The target is the selenium metabolism protein YedF from Williamwhitmania taraxaci.

Target sequence: MLCPRPLIEAKKAYNQAPFGEQLCFIVDNKTAANNLNTYFSGNGVQSTTITEHNKHVITVTKSESTNDTIITSNPAEFCVIETPTAKIGSMVVAISSNKMGEGDAELGTILMKGFFAALSEYETMPSEVIFYNSGVLLLVSDSGIITYLEKMKLMGVRITACGTCTDFYGIKDIAIGTISNMFSILSSLSSASKVIKP

Starting nanobody binder, numbered sequentially along the chain: QVQLVESGGGLVQAGGSLRLSCAASGSDYPISDWGWYRQAPGKQRELVAVILSDGRTSYADSVEGRSTISSDNAKNTVYLQLSSLKPEDTAVYYCNAERKDSRYGFILDHYWGQGTQVTVSS

Predicted starting complex, target first:
Amino acid sequence: MLCPRPLIEAKKAYNQAPFGEQLCFIVDNKTAANNLNTYFSGNGVQSTTITEHNKHVITVTKSESTNDTIITSNPAEFCVIETPTAKIGSMVVAISSNKMGEGDAELGTILMKGFFAALSEYETMPSEVIFYNSGVLLLVSDSGIITYLEKMKLMGVRITACGTCTDFYGIKDIAIGTISNMFSILSSLSSASKVIKP
Amino acid sequence: QVQLVESGGGLVQAGGSLRLSCAASGSDYPISDWGWYRQAPGKQRELVAVILSDGRTSYADSVEGRSTISSDNAKNTVYLQLSSLKPEDTAVYYCNAERKDSRYGFILDHYWGQGTQVTVSS
């Protein structure tokens, strides 16, 4: 059950419970348990947690006060998500051309776009994508791959460009990534567990 | 032809919350990825949150801990919950959707909504 759904259900159950009723919420991960505890404590409701064999049982008692107590806080504001995140490997992708492979240039342009689209959804993303030679032409704002690179960067991928190469092509400002030098590029390539050059 | 329509923007006090929605219509292929972008006056458009088809998400540092992206693929709809809003969150928010041709892996172009204004008063 993904956030904020457990919190939504907990809010509903608490608000509907009669005063004095004990509510138990069973979750199978620590993040969900912490989210529930933080949600209740942030609303002035004391909770206890008992953990056994990766089960977390959060217990609260419906407040017996002189006034009805309804939790109104937005569950999404208390959500720390333990979502699947991009797995970042030690693989490096080296982009030496604005076209994938050798042969027909128009097809190579289509293939390079497809490569980045697939890479942006790959299970284990590279630690870095390095652009050099004519590859730096892909870092201009209308290259057709910038949104894929933006997603990859947000997922933790480093994006770097050879400064000598951007100077050669007259690229004053790259749309994404940082300018690097040949020493840093060599260091990245030599320390990578794997280098993919499409 | 895919059309994206955003809703849920408006004027809100600092510290408040908003939930943005974006619905896609006219798609012959499944939406693979959703993104929320924003553009403040005089600034470049920035990617705020992304959700991939396998459920992986990521957020810009500026909204980390105060935003949640989610999708309902049965309704071709993406949501962005923003909380603890600050004046610097004032921007036009755009949703972005991507489709790919599942047969060969070629990507159809990105689709963009018209945007919804979010204004956070101090």

All structures and binding outcomes here come from computation, and none has been measured.

## Variant 1

Binder His110 in CDR3, which hydrogen-bonds to target Thr147 and packs against it and Tyr148, changes to Glu. The variant is predicted to bind more weakly than the starting design. No reliable pose emerges, but losing the ring's packing may be costly in this background.

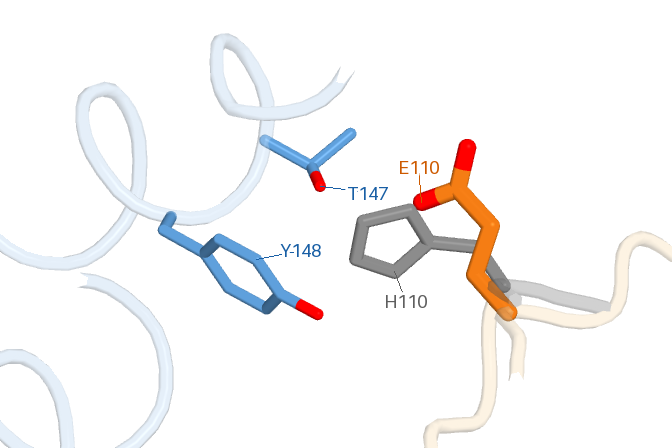
His110 to Glu on the earlier pose, with the old side chain gray, the new one orange and target Thr147 and Tyr148 blue. Here and below, any dashes link polar atoms that lie close in one sampled model; the discussion ignores those that don't recur across predictions.

## Variant 2

The binder mutations are Ser32 to Ala, Arg56 to Val and Thr57 to Lys. Ser32 and Thr57 hydrogen-bond to target Glu121 and Thr83, respectively. Arg56 lies along target residues 84–86 and hydrogen-bonds to the backbone of 121–123.

Predicted binding is much weaker, and the pose is uncertain. Valine cannot reproduce arginine's reach or hydrogen bonds, although any of the mutations could contribute.

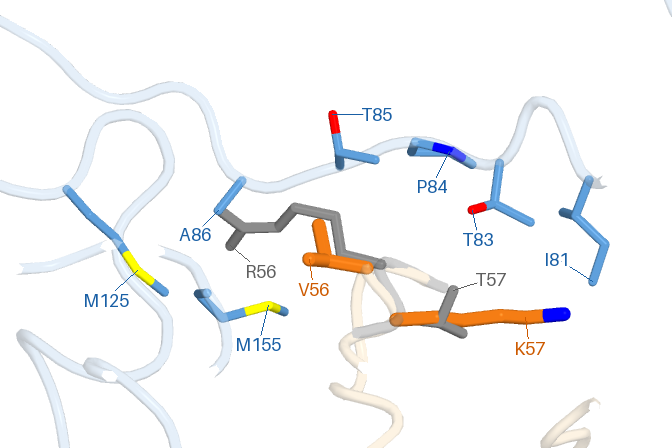
Arg56 to Val and Thr57 to Lys on the earlier pose, near target residues 83–86.

## Variant 3

Binder Asp33 to Glu lengthens a CDR1 acid that forms a salt bridge with target Lys151 but also presses against the like-charged Glu121. This variant is predicted to bind more weakly.

Glu33 keeps the bridge and remains near Glu121, so the extra length probably leaves the repulsion unrelieved. Elsewhere, binder Asn96 gains a hydrogen bond to Lys151, while Phe106 loses its packing on target Ile110.

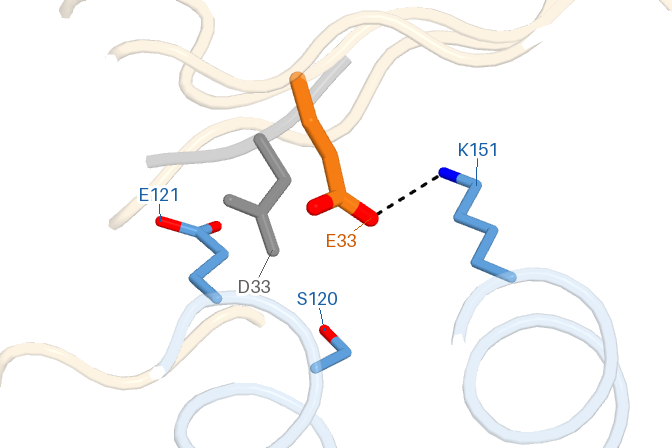
Asp33 to Glu beside target Glu121 and Lys151.

## Variant 4

Binder Arg56 to Thr replaces the residue spanning the target's 84–86 and 121–123 loops, while Asp109 to Trp alters one with no stable contact. Together they are predicted to bind much more weakly. The complex cannot be placed reliably; lost arginine hydrogen bonds and added tryptophan bulk are both possible causes.

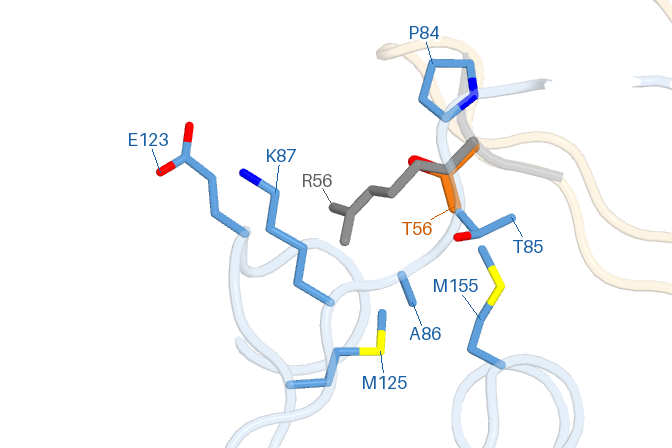
Arg56 to Thr on the earlier pose, near target residues 84–87 and Glu123.

## Variant 5

This variant combines binder Val50 to Glu, Glu98 to Tyr and Ile107 to Phe. Val50 rests on target Lys151 and Leu154, and Ile107 on Ala117 and Tyr148. Glu98 touches Tyr148 and pairs with Lys151, close to the acidic Glu121.

Much weaker binding is predicted, with no dependable pose. Burying a charge against Leu154 may be unfavorable, but that mutation is not tested alone.

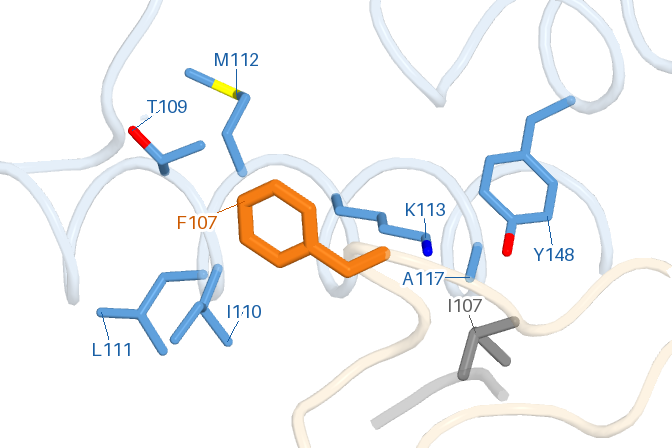
Ile107 to Phe on the earlier pose, near target Ala117 and Tyr148.

## Variant 6

Binder Gly55 to Ser and His110 to Ser replace a glycine that grazes target Pro84 and the histidine against Thr147 and Tyr148. The pair is predicted to bind more weakly. The pose is unresolved, though lost histidine packing would fit variant 1 as well.

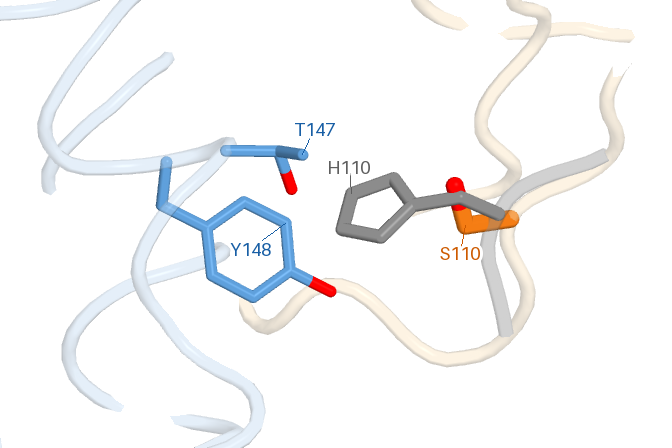
His110 to Ser on the earlier pose, beside target Thr147 and Tyr148.

## Variant 7

The binder receives Ser58 to Lys, Tyr59 to Phe and Ile107 to Val. Ser58 sits against target Leu154 and Met155 and hydrogen-bonds to the backbone of Leu154, which Tyr59 only brushes. Ile107 contacts Ala117 and Tyr148.

The variant is predicted to bind much more weakly. Without a reliable pose the cause is unclear, but a long, charged lysine may suit that nonpolar patch poorly.

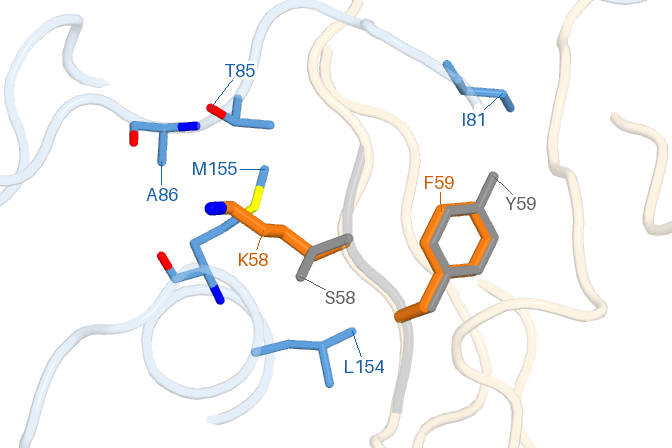
Ser58 to Lys and Tyr59 to Phe on the earlier pose, near target Leu154 and Met155.

## Variant 8

Binder Leu52, against target Met155, changes to Pro, and Phe106, against target Ile110 and Leu111, changes to Met. Predicted binding weakens sharply, and no convincing pose is found. Proline may distort CDR2, and methionine may replace the aromatic ring poorly.

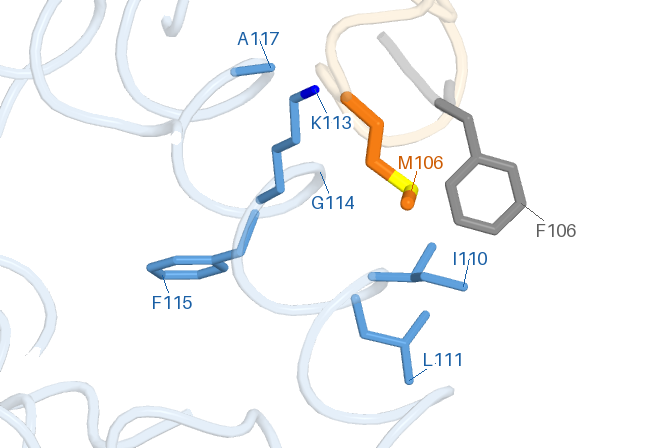
Phe106 to Met on the earlier pose, near target Ile110 and Leu111.

## Variant 9

Binder Glu98 to His replaces the acid paired with target Lys151 near Glu121. Ile107 to Leu reshapes the side chain touching target Ala117 and Tyr148. The variant is predicted to bind much more tightly and becomes the current lead.

In a shifted pose, His98 hydrogen-bonds to Thr147 and Lys151 and packs against them and Tyr148, whereas Leu107 makes no lasting contact. Binder Thr68 gains a hydrogen bond to target Thr38, while Ser32 and Lys100 lose their bonds to Glu121. Replacing a repelled acid with a polar ring plausibly helps, though neither mutation is isolated.

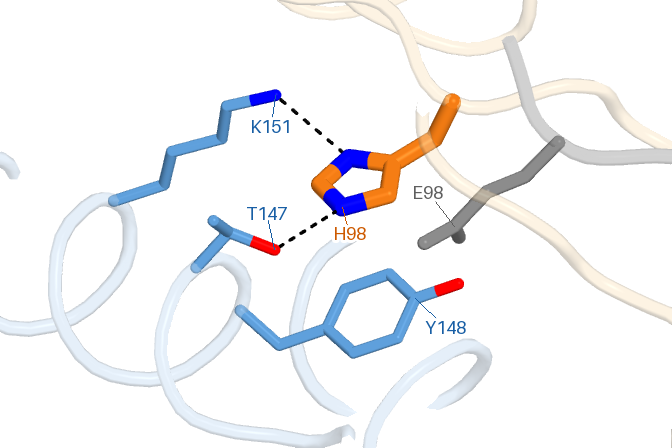
Glu98 to His among target Thr147, Tyr148 and Lys151.

## Variant 10

Binder Gly55 to Asn, Phe106 to Tyr and Leu108 to Thr are added to the current lead. The glycine backbone hydrogen-bonds to target Thr83, Phe106 touches Ile110, and Leu108 touches Ala117.

The variant is predicted to bind about as tightly, and the current lead stays. Tyr106 preserves the Ile110 contact, Thr108 meets Tyr148, and Asn55 only skims Ile81 and Thr83. The mutations may be individually tolerated or may offset one another.

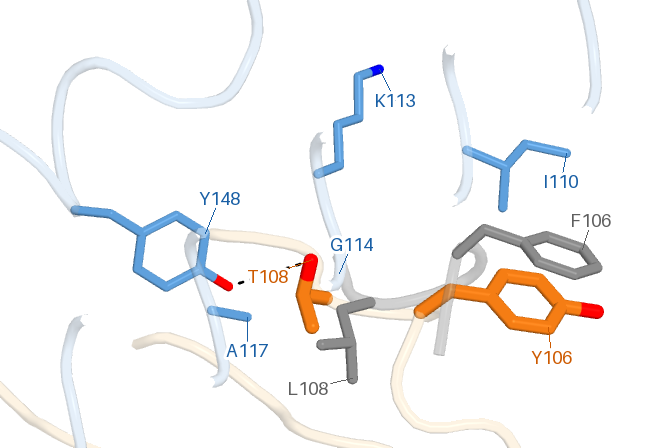
Leu108 to Thr and Phe106 to Tyr near target Ile110, Ala117 and Tyr148.

## Variant 11

Binder Val50 to Gly removes a side chain nestled against target Lys151, Leu154 and Met155, and Phe106 to Trp enlarges the ring on target Ile110. This combination is predicted to bind much more weakly.

The pose moves, Gly50 holds no contact, and Trp106 merely grazes Leu111 and Gly114. Binder Ser58 also loses its hydrogen bond to Leu154. Reduced nonpolar packing at both sites is a likely explanation.

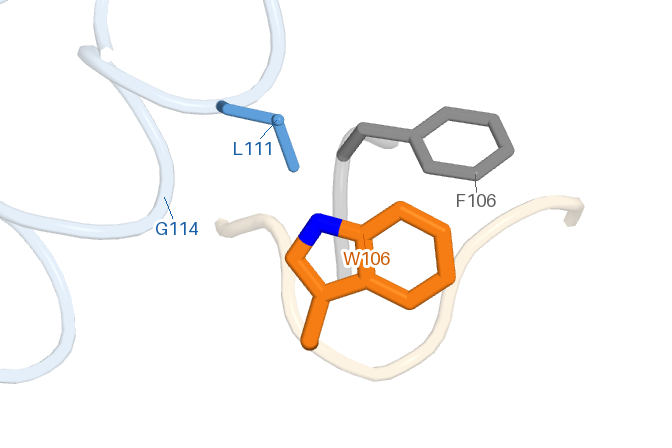
Phe106 to Trp near target Leu111 and Gly114, with the old binder laid onto the new pose.

## Variant 12

Binder Asp33 to Lys reverses the charge paired with target Lys151. Arg56 to Ala truncates the side chain that hydrogen-bonds to the target backbone at 121–123. The prediction is much weaker binding, without a trustworthy pose. Repulsion from Lys151 and loss of the arginine anchor could each contribute.

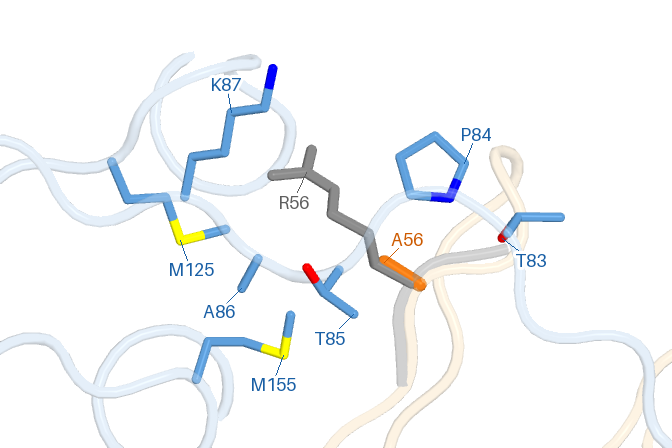
Arg56 to Ala on the earlier pose, near target residues 83–87.

## Variant 13

Binder Gly35 in CDR1, in marginal contact with target Lys151, changes to Trp. This mutation alone is predicted to make the nanobody bind much more weakly. No pose is well defined, but the large indole probably has no room beside the closely surrounded Lys151.

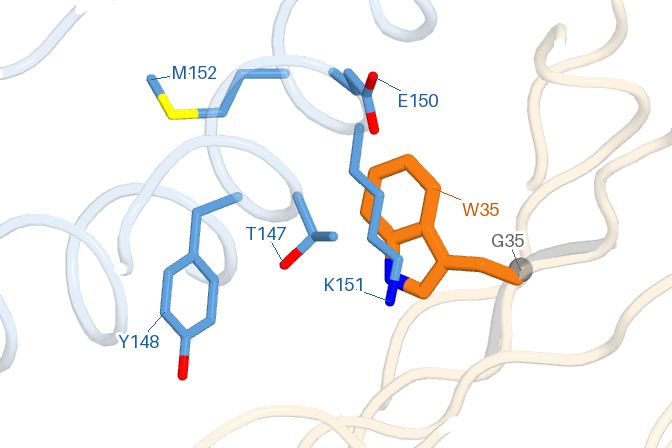
Gly35 to Trp on the earlier pose, near target Tyr148, Glu150 and Lys151.

## Variant 14

Binder Asp33 to Ser removes the acid that bridges to target Lys151 while lying near Glu121. The variant is predicted to bind more tightly and becomes the current lead.

Ser33 hydrogen-bonds to Lys151, and binder Lys100 regains its salt bridge with Glu121. Binder Asp109 now engages target Lys113 and Tyr148, although Leu108 leaves Ala117. Serine apparently satisfies Lys151 without the repulsion that both Asp and Glu bring.

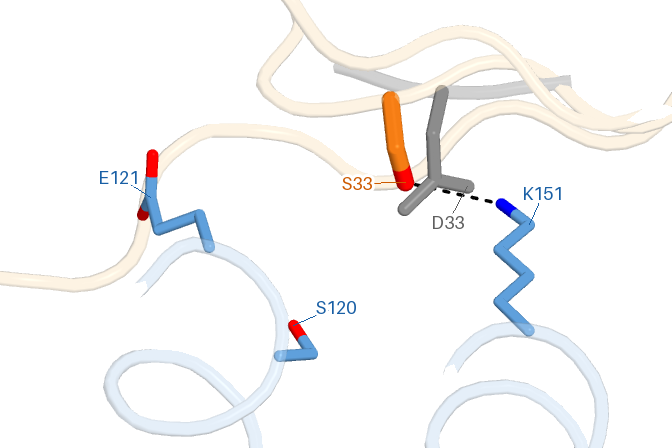
Asp33 to Ser beside target Glu121 and Lys151.

## Variant 15

The binder mutations are Ser53 to Thr, His98 to Tyr and Asp109 to Phe. Ser53 lightly touches target Glu121, His98 hydrogen-bonds to Thr147 and Lys151, and Asp109 bonds to Lys113 and Tyr148. Predicted binding is weaker than for the current lead.

The pose shifts and Thr53 hydrogen-bonds to Glu121, but Tyr98 retains only packing and Phe109 has no steady partner. The Lys100 salt bridge also disappears. These polar losses probably outweigh the gain.

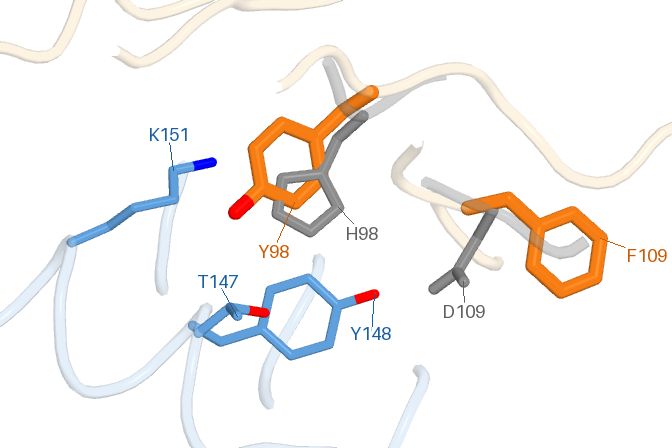
His98 to Tyr and Asp109 to Phe near target Thr147, Tyr148 and Lys151, with the old binder laid onto the new pose.

## Variant 16

This variant combines binder Ser58 to Gly, Leu108 to Ile and His110 to Glu. Ser58 contacts target Leu154 and Met155, Leu108 has no stable contact, and His110 now only brushes Thr147. It is predicted to bind more tightly and becomes the current lead.

In the altered pose, Glu110 hydrogen-bonds to and packs against Thr147. Gly58 makes only glancing contact, and Ile108 still has no partner. Compared with variant 1, histidine has little packing left to lose, which may explain why Glu is now accommodated. No single mutation can be credited.

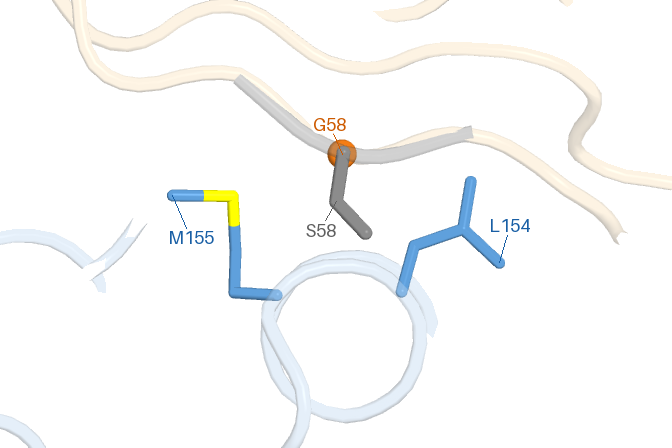
Ser58 to Gly beside target Leu154 and Met155, with the old binder laid onto the new pose.

## Variant 17

Binder Ser32 to Asn, Leu52 to His and His98 to Trp replace residues that graze target Glu121, rest on Met155, and bond to Thr147 and Lys151, respectively. The variant is predicted to bind much more weakly.

Asn32 still only grazes Glu121, and His52 touches Ser120 and Met155. Trp98 packs against Ala117 and Tyr148 without histidine's hydrogen bonds. As the pose shifts, binder Asp109 loses its salt bridge with Lys113. The larger ring may disrupt this polar network, though its effect is not isolated.

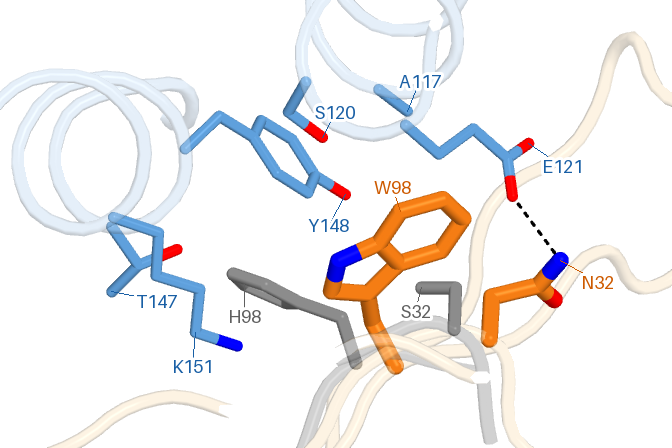
His98 to Trp and Ser32 to Asn near target Ala117, Glu121, Tyr148 and Lys151.

## The final design

Variant 16 is the best design overall and is predicted to bind much more tightly than the start, with a confidently modelled interface. It carries Asp33 to Ser, Ser58 to Gly, Glu98 to His, Ile107 to Leu, Leu108 to Ile and His110 to Glu.

Final sequence: QVQLVESGGGLVQAGGSLRLSCAASGSDYPISSWGWYRQAPGKQRELVAVILSDGRTGYADSVEGRSTISSDNAKNTVYLQLSSLKPEDTAVYYCNAHRKDSRYGFLIDEYWGQGTQVTVSS

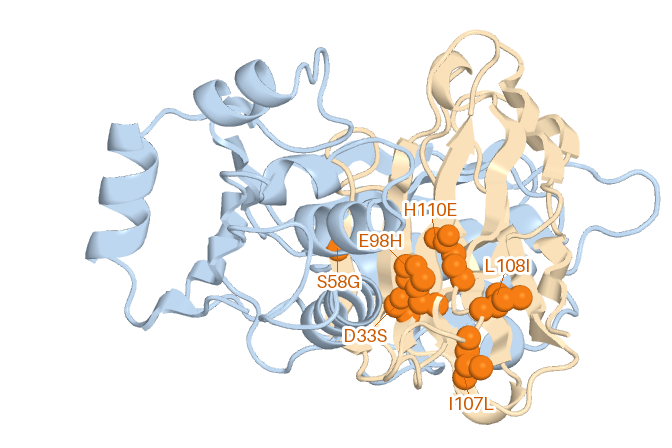
The final complex, with the target pale blue, the binder pale orange and the mutated side chains as orange spheres.

The predictions favor uncharged hydrogen-bonding partners around target Lys151, supplied by binder Ser33, Asn96 and His98. They favor charges with complementary partners: binder Lys100 with target Glu121, and Asp109 with Lys113. Binder Arg56 reaches the target backbone at 121–123, while Tyr37 and Glu110 hydrogen-bond to target Glu150 and Thr147, respectively. Nonpolar packing comes from binder Leu47, Val50 and Leu52 around target Leu154 and Met155, and from Phe106, or possibly Tyr, on target Ile110.

The predictions argue most directly against an acid at binder position 33, near target Glu121, and against bulk at position 35. Evidence from combined mutations also discourages shortening Arg56, replacing Val50 with Gly or Glu, and placing Tyr or Trp at position 98.